Nanobody substitutions at a helical face of Ignavigranum ruoffiae thioredoxin

The surface that the nanobody covers on thioredoxin from Ignavigranum ruoffiae is largely helical, with exposed hydrophobic side chains bordered by charged ones. All structures and outcomes described here are computed, with the effect of each substitution inferred from a predicted complex and not measured.

Target sequence: MVPNYQVEYQLNGVPSSFEFYLFVNPLGMRCYHSEQELIRSINMINSKVDVNILTYHNHQAIYHFLEQININHANLAQRNLYYNIVYKAAVAYKAASLQGKKLGRQFLIRLQELFNHNMEDFSEEMFSDIAKEIGLDLQIFLEDLNSDFVRQLFLKDQKIAREMQVQQTPALVIFQNQSEHDGILIREDITREVILEELDNIVQRYYLSRKEKPRAKAKLSIIHKSEDTRDTSQETFY

Starting nanobody: DVQLQASGGGSVQAGGSLRLSCVASQNLSDSDSLGWYRQVPGSQRERVALIGADLSAYAGSVEGRFTISRDNAKNSIYLQMNNLKPEDSAVYYCRAQTDNDYWGQGTQVTVSS

Predicted complex (target, then binder):
Amino acid sequence: MVPNYQVEYQLNGVPSSFEFYLFVNPLGMRCYHSEQELIRSINMINSKVDVNILTYHNHQAIYHFLEQININHANLAQRNLYYNIVYKAAVAYKAASLQGKKLGRQFLIRLQELFNHNMEDFSEEMFSDIAKEIGLDLQIFLEDLNSDFVRQLFLKDQKIAREMQVQQTPALVIFQNQSEHDGILIREDITREVILEELDNIVQRYYLSRKEKPRAKAKLSIIHKSEDTRDTSQETFY
Amino acid sequence: DVQLQASGGGSVQAGGSLRLSCVASQNLSDSDSLGWYRQVPGSQRERVALIGADLSAYAGSVEGRFTISRDNAKNSIYLQMNNLKPEDSAVYYCRAQTDNDYWGQGTQVTVSS
Repeated sequence: MVPNYQVEYQLNGVPSSFEFYLFVNPLGMRCYHSEQELIRSINMINSKVDVNILTYHNHQAIYHFLEQININHANLAQRNLYYNIVYKAAVAYKAASLQGKKLGRQFLIRLQELFNHNMEDFSEEMFSDIAKEIGLDLQIFLEDLNSDFVRQLFLKDQKIAREMQVQQTPALVIFQNQSEHDGILIREDITREVILEELDNIVQRYYLSRKEKPRAKAKLSIIHKSEDTRDTSQETFY
Repeated sequence: DVQLQASGGGSVQAGGSLRLSCVASQNLSDSDSLGWYRQVPGSQRERVALIGADLSAYAGSVEGRFTISRDNAKNSIYLQMNNLKPEDSAVYYCRAQTDNDYWGQGTQVTVSS
């Protein structure tokens, strides 16, 4: 059971802050669940957080996505079709995020819900429908969808994923801003329990102390944080 | 809860230059999208320029003449406007798109022939 209290992490008596990078397929149901778990975890901590939900998109990711949704992933025409559909969804998510990170997250959640409700009826017209539903400025959203600026934001997501050694979705990378330790990559079963457990581990890891906590099927990797991927701003997430 | 204070407008002859400034009440993140918009009475607001961390984008009517920039140390957004034309006359608004959407109060730019 998730505790009904907020946790504050400290390092040597100074409140810690954290950066979260969640890499997602904007149409994936596993990513939908990880997004929900991350947001709920953030609401359980009283530390400063910066949350970045980034897209991850390539042919290997589409191959695995089709496998997960029981579409013939060996069929090249199907892979090309869904490669384009997911690409356009990723660009639409980035465009929505230009009107605020909270509205961007709402767009992403609704997009995943609609796609997974009926994949055969999914169309690009649904981007406009979601934009209207959540209160985006539709004219600006449509301009952003077709802009080089948003395409470059999408490409930056891919660069960041590569720098963080992300190879699948969902993937969560956590950094502690006051620590010079490398980030922690979580690849599977991204739950509130696992996230809180890893925050505990990040705080304790400079000493030989270890927490003997099970990690649900996750394989952890040490990630070196580069200056290009570091968010140095004050966060406004909740 | 970000407040944006825009300034730097004024009157100038065609061909002239102006620099608009916008100061935010809180630190701005590289992940935030920042921009300048303009509005002529009776028209909808038009996006003039956007800036993220690494990239800038411009409306076609101002490309090559206007430059958006940011100085995170000063919590400030700028719009350098060169080779101004009478059709650039408008109220210019800065915008910060963080978790929420914030607008400045506007600053008038008037370009005379």

Residues are numbered sequentially along each chain, not by an antibody scheme. In the starting complex, binder CDR2 residues L50, L55 and A57 gather around target F149, and binder D54 pairs with target K156. CDR1 meets target K101 through S31 and D32, while CDR3 runs along target L98, Q99, K101 and K102. In the binder framework, Y37 rests on target I140 and R47 pairs with target D144. Each round modifies the working design, the best sequence so far, and is compared with it.

Round 1. D99E, in CDR3, is predicted to strengthen binding greatly. The aspartate only rests against target K102. The glutamate keeps that contact, forms a salt bridge with target R105 and makes backbone hydrogen bonds with target K101 and K102. The pose shifts, and binder S31 gains a hydrogen bond to target D50. The extra methylene probably gives the carboxylate the reach it needs on this basic patch. D99E enters the working design.

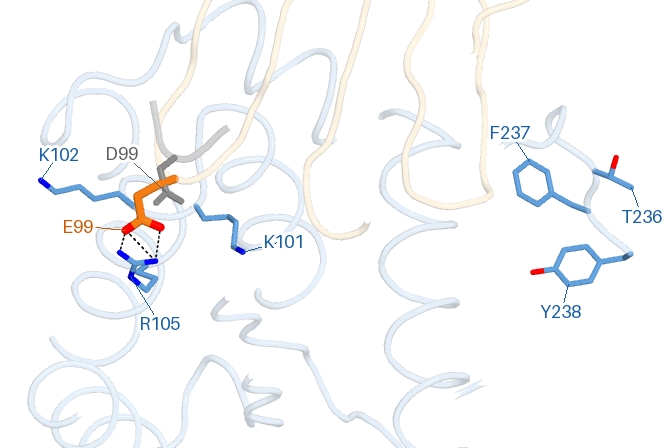
D99E near target K101, K102 and R105, with the old side chain in gray, the new one in orange and target residues in blue. These views use one predicted model apiece and draw its polar contacts as dashes; only those that persist from model to model count as bonds in the text.

Round 2. S33P, in CDR1, is predicted to impair binding. Proline sits against target L98, which serine only grazes, but binder S31 loses its hydrogen bonds to target D50 and K101, and binder D101 leaves target Q99. The ring may constrain the loop in a way that misplaces S31. S33 is retained.

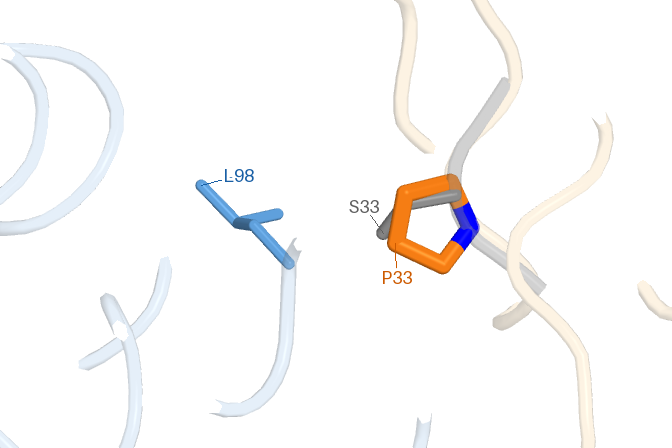
S33P beside target L98.

Round 3. L50S in CDR2 and R95K in CDR3 are together computed to be highly unfavorable. Binder position 50 still contacts target F149, although serine offers the ring much less nonpolar surface. Binder R95 lightly touches target L98, Q99 and I140, and lysine keeps only the touch on L98. Lost hydrophobic packing is a plausible cause, but the substitutions are not tested separately. Neither is kept.

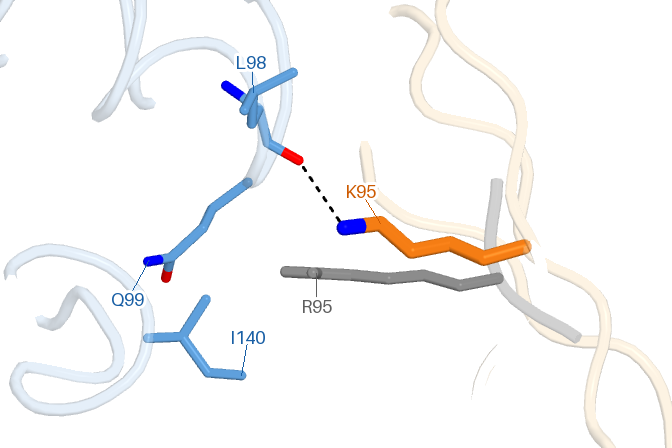
R95K with target L98, Q99 and I140.

Round 4. With S29K in CDR1 and D101E in CDR3, the nanobody is predicted to bind much worse. The lysine turns a marginal contact with target D50 into a salt bridge, while the glutamate lies against target Q99 as the aspartate does. Binder S31, however, loses its hydrogen bond to target D50. The new charge pair evidently does not make up for what the two changes cost, and both are dropped.

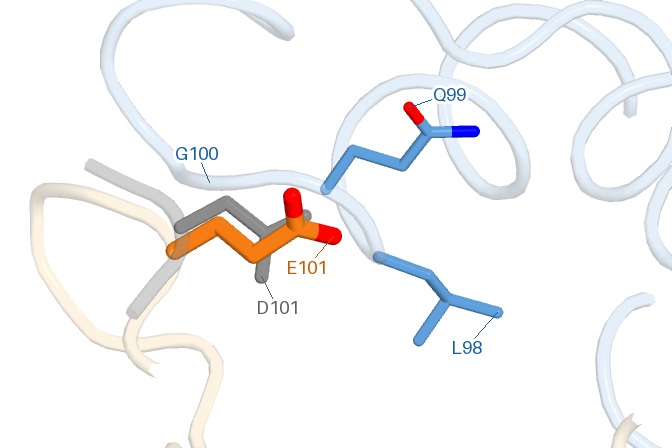
D101E with target L98, Q99 and G100.

Round 5. S29G, in CDR1, is predicted to destabilize the complex markedly. Glycine gives up the serine's slight contact with target D50. Binder D32 gains a salt bridge with target K101, but the bond from binder S31 to target D50 disappears again. Since both replacements of S29 coincide with this loss, the serine may help hold CDR1 in position, and it stays.

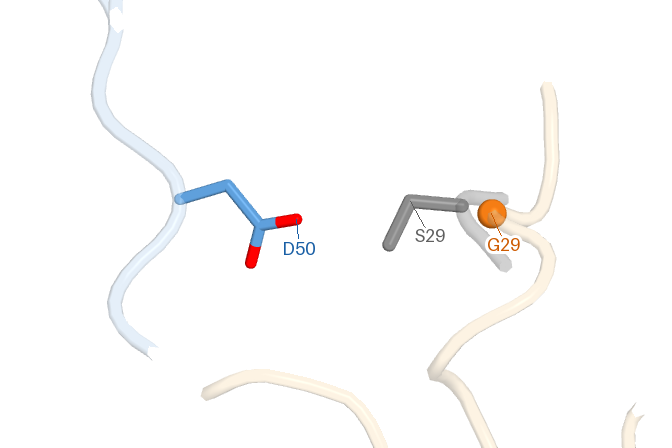
S29G near target D50.

Round 6. G52K, in CDR2, is predicted to improve binding substantially. Glycine scarcely reaches target F149, whereas lysine packs against target L153, though it also brings its charge close to target K94. In the shifted pose, binder S33 packs on target L98 and hydrogen bonds to its backbone, and binder L55 extends to target L153. Binder Q97 loses its packing on target L98, and binder E99 its backbone bonds. The lysine's aliphatic stem probably fills space that glycine leaves empty, outweighing these losses and the like charge. G52K is carried forward.

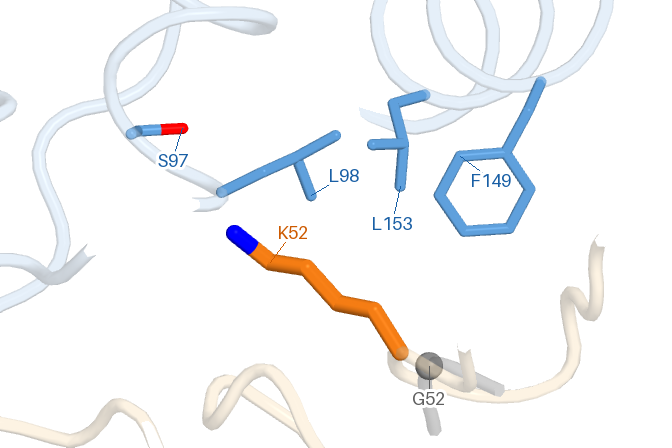
G52K with target S97, L98, F149 and L153.

Round 7. L55Y, in CDR2, is predicted to weaken binding. Tyrosine keeps the leucine's contacts with target F149, Q152 and L153 and adds target K156 and F237. The pose shifts, restoring the packing of binder Q97 on target L98 and the backbone bond from binder E99 to target K102. These gains do not explain the result, though the ring may fit the site less comfortably. Leucine is kept.

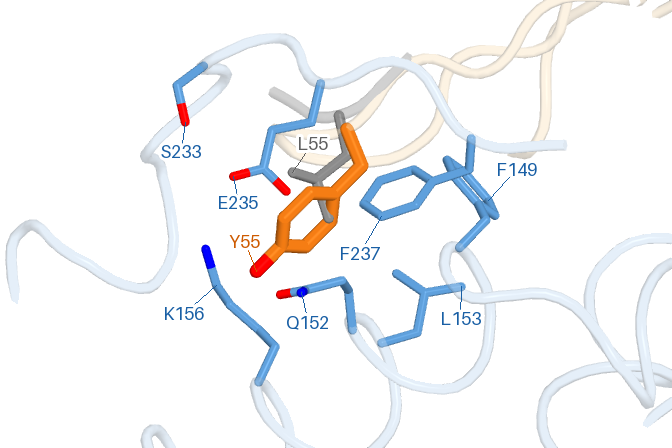
L55Y with target F149, Q152, L153, K156 and F237, the old binder laid onto the new pose.

Round 8. L55A, at the same CDR2 position, is computed to be unfavorable. Alanine still meets target F149 but no longer reaches target Q152 or L153. A methyl group appears too small to cover this patch, and the working design is unchanged.

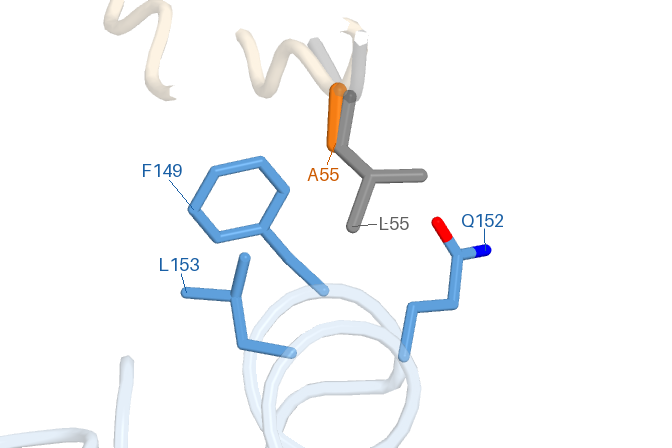
L55A with target F149, Q152 and L153.

Round 9. A53S, in CDR2, leaves predicted binding about the same. Both residues lie against target K156, and serine adds a hydrogen bond to it. A bond to a surface lysine may gain little over the bonds both groups make with water. A53 remains.

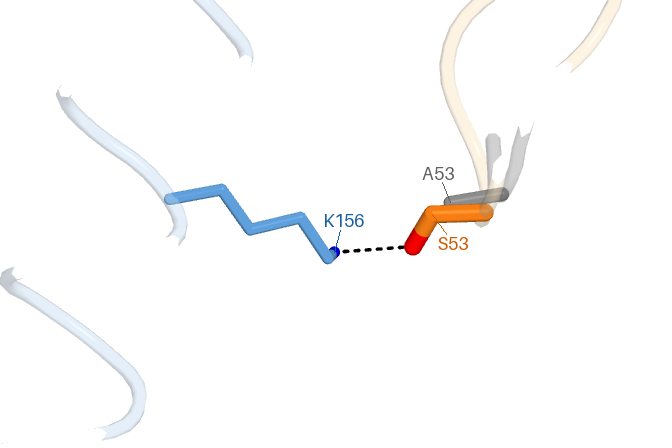
A53S beside target K156.

Round 10. T98H, in CDR3, is predicted to impair binding. Histidine preserves the threonine's backbone hydrogen bond with target K101, and binder Q97 gains a bond to the backbone of target L98. The contacts do not account for the decline, although the β-branched threonine may better support the local backbone shape. T98H is discarded.

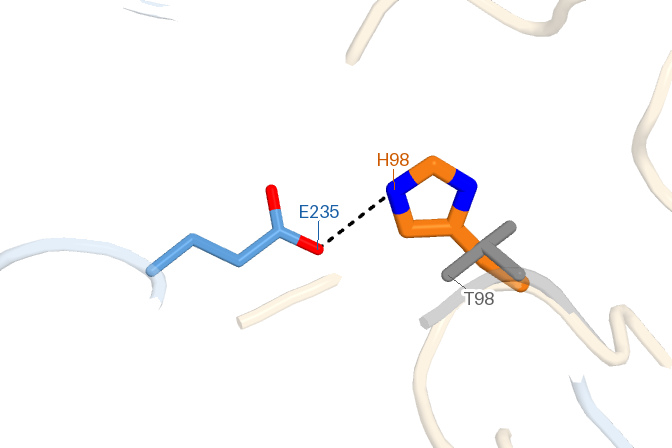
T98H near target E235.

Round 11. L55P, in CDR2, is predicted to weaken binding severely. Proline loses target Q152 and L153 and only brushes target F149. The pose shifts, and binder S33 loses its bond to the backbone of target L98. Gains from binder Q44 to target Q139, binder Q97 to target L98 and binder E99 to target K102 do not compensate. Proline probably both removes packing and distorts the loop. Leucine stays, having outperformed larger, smaller and more rigid replacements.

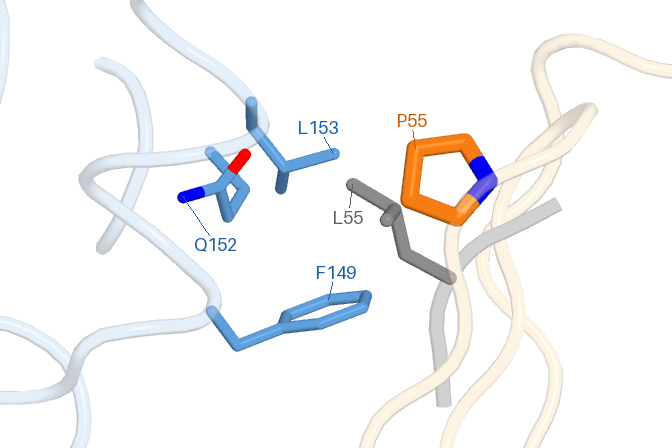
L55P with target F149, Q152 and L153.

Round 12. The CDR1 variant S31I is predicted to bind worse. Serine hydrogen bonds to target N52 and K101, whereas isoleucine has no hydroxyl and merely skims target Q234. As the pose moves, binder S33 loses target L98 and binder Q97 loses target Q99, while binder D32, R47 and K52 gain packing on target K101, I140 and L98, respectively. This polar site seems to need a hydrogen-bonding side chain, and S31 is retained.

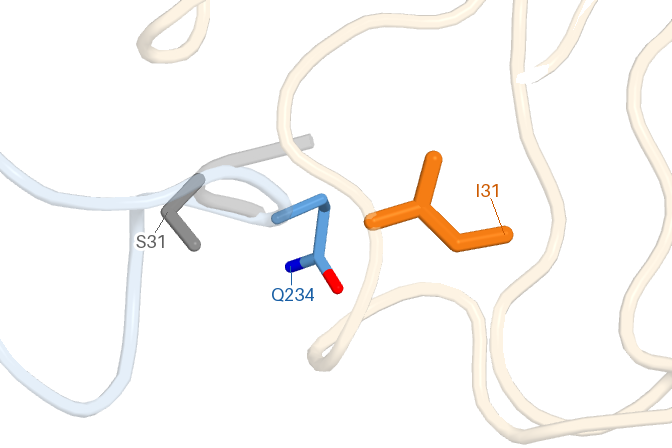
S31I near target Q234, the old binder laid onto the new pose.

Round 13. Q97S and D101A, both in CDR3, are together predicted to stabilize the complex. Serine keeps the glutamine's packing on target Q99 and adds a hydrogen bond to the backbone of target L98. Alanine lightly touches target Q99, where the aspartate by now has no steady contact. Binder R47 gains packing on target I140, binder K52 reaches target F149, and binder E99 recovers its backbone bond with target K101. Smaller side chains may let CDR3 settle closer, but neither substitution can be credited alone. Both join the working design.

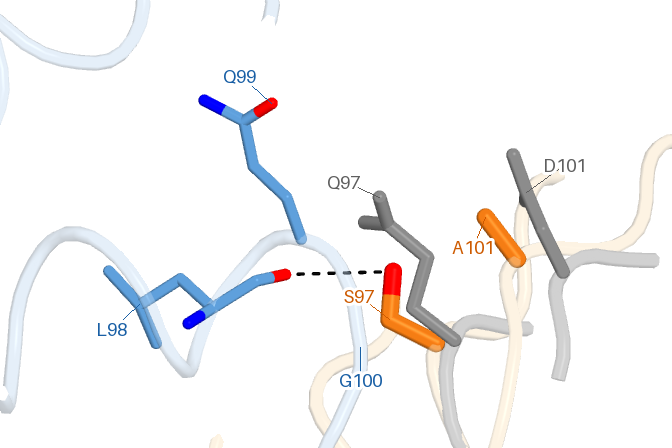
Q97S and D101A with target L98, Q99 and G100.

Round 14. S33F, in CDR1, is computed to be unfavorable. Serine contacts target L98, and phenylalanine spreads further, over target S97, F149 and L153. Binder Q44 and A101 gain contacts with target Q139 and Q99, respectively, but binder K52 loses target F149 and L153, and binder R47 loses target I140. The ring appears to compete with the lysine for the same surface. As with proline, more packing at this position brings losses elsewhere, so serine stays.

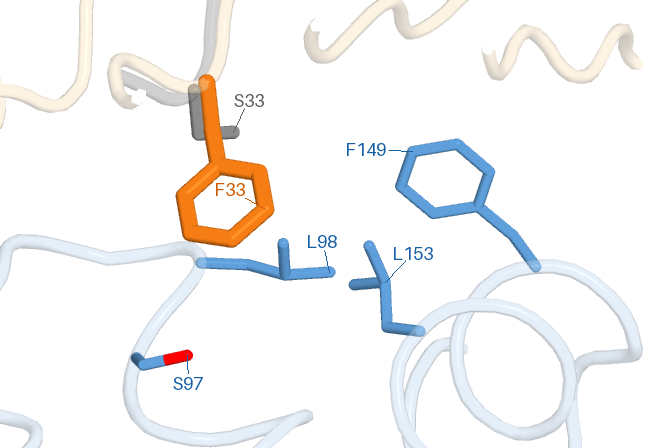
S33F with target S97, L98, F149 and L153.

Round 15. K52I, in CDR2, is predicted to destabilize the complex. Isoleucine keeps the packing on target F149 and L153, adds target L98 and removes the like charge near target K94. Binder D32 also gains a salt bridge with target K101. These changes do not explain the outcome, but a long, flexible chain may suit the space better than a branched one. Lysine is kept.

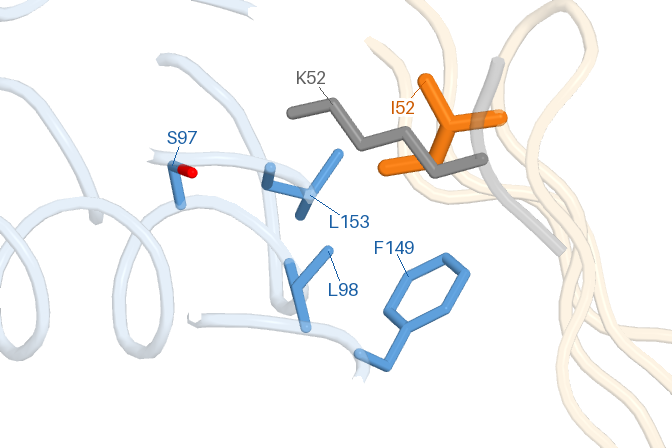
K52I with target S97, L98, F149 and L153.

Round 16. S56T in CDR2 and S97N in CDR3 together make no appreciable difference to predicted binding. Threonine, like serine, is at the fringe of target F149. Asparagine preserves the bond to the backbone of target L98 and the contact with target Q99, and adds packing on L98. The interactions are largely conserved, and neither substitution is adopted.

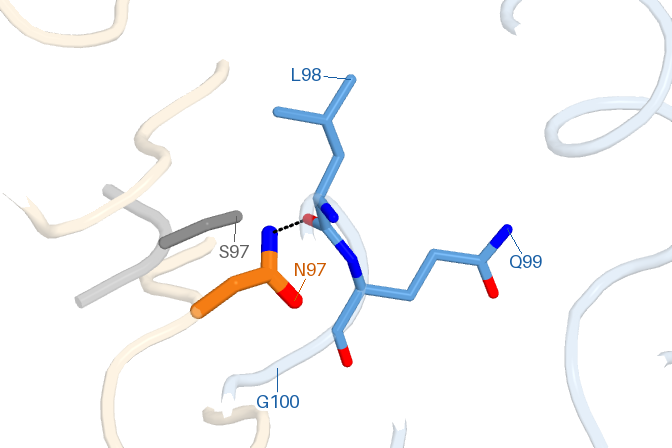
S97N with target L98, Q99 and G100.

The best design is that of round 13, carrying G52K, Q97S, D99E and D101A. It is predicted to bind far better than the starting nanobody, and its interface is modelled with confidence.

Final nanobody: DVQLQASGGGSVQAGGSLRLSCVASQNLSDSDSLGWYRQVPGSQRERVALIKADLSAYAGSVEGRFTISRDNAKNSIYLQMNNLKPEDSAVYYCRASTENAYWGQGTQVTVSS

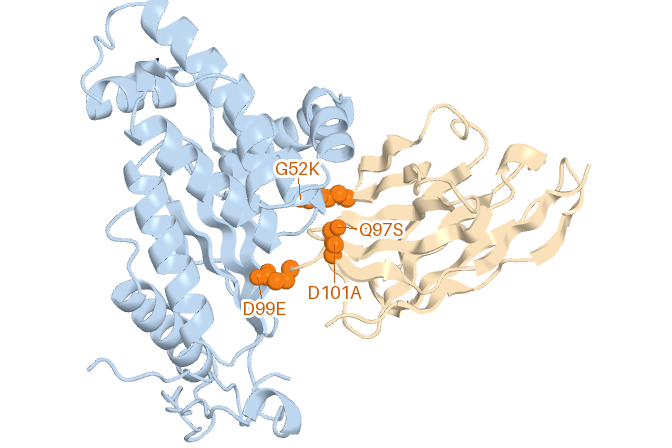
The whole final complex, with the target in pale blue, the binder in pale orange and the side chains that differ from the start as orange spheres.

The predictions favor a binder that covers target F149 and L153 with well-fitted aliphatic groups: leucine at binder 55, the stem of lysine at 52 and probably leucine at 50. Around this patch, they favor glutamate at binder 99, long enough to reach target R105, while binder D54 and R47 keep their salt bridges with target K156 and D144. In CDR1, serine is preferred at 31, where it bonds to target D50, N52 and K101, and at the flanking positions 29 and 33. In CDR3, threonine is favored at 98, and a short polar residue at 97, tested alongside alanine at 101, can bond to the backbone of target L98.

The predictions argue against proline or an aromatic ring at binder 33 or 55, alanine at 55, isoleucine at 31 or 52, histidine at 98 and replacement of S29. On this surface, an added contact is not by itself a sign of better predicted binding, particularly when it displaces contacts made by neighboring residues.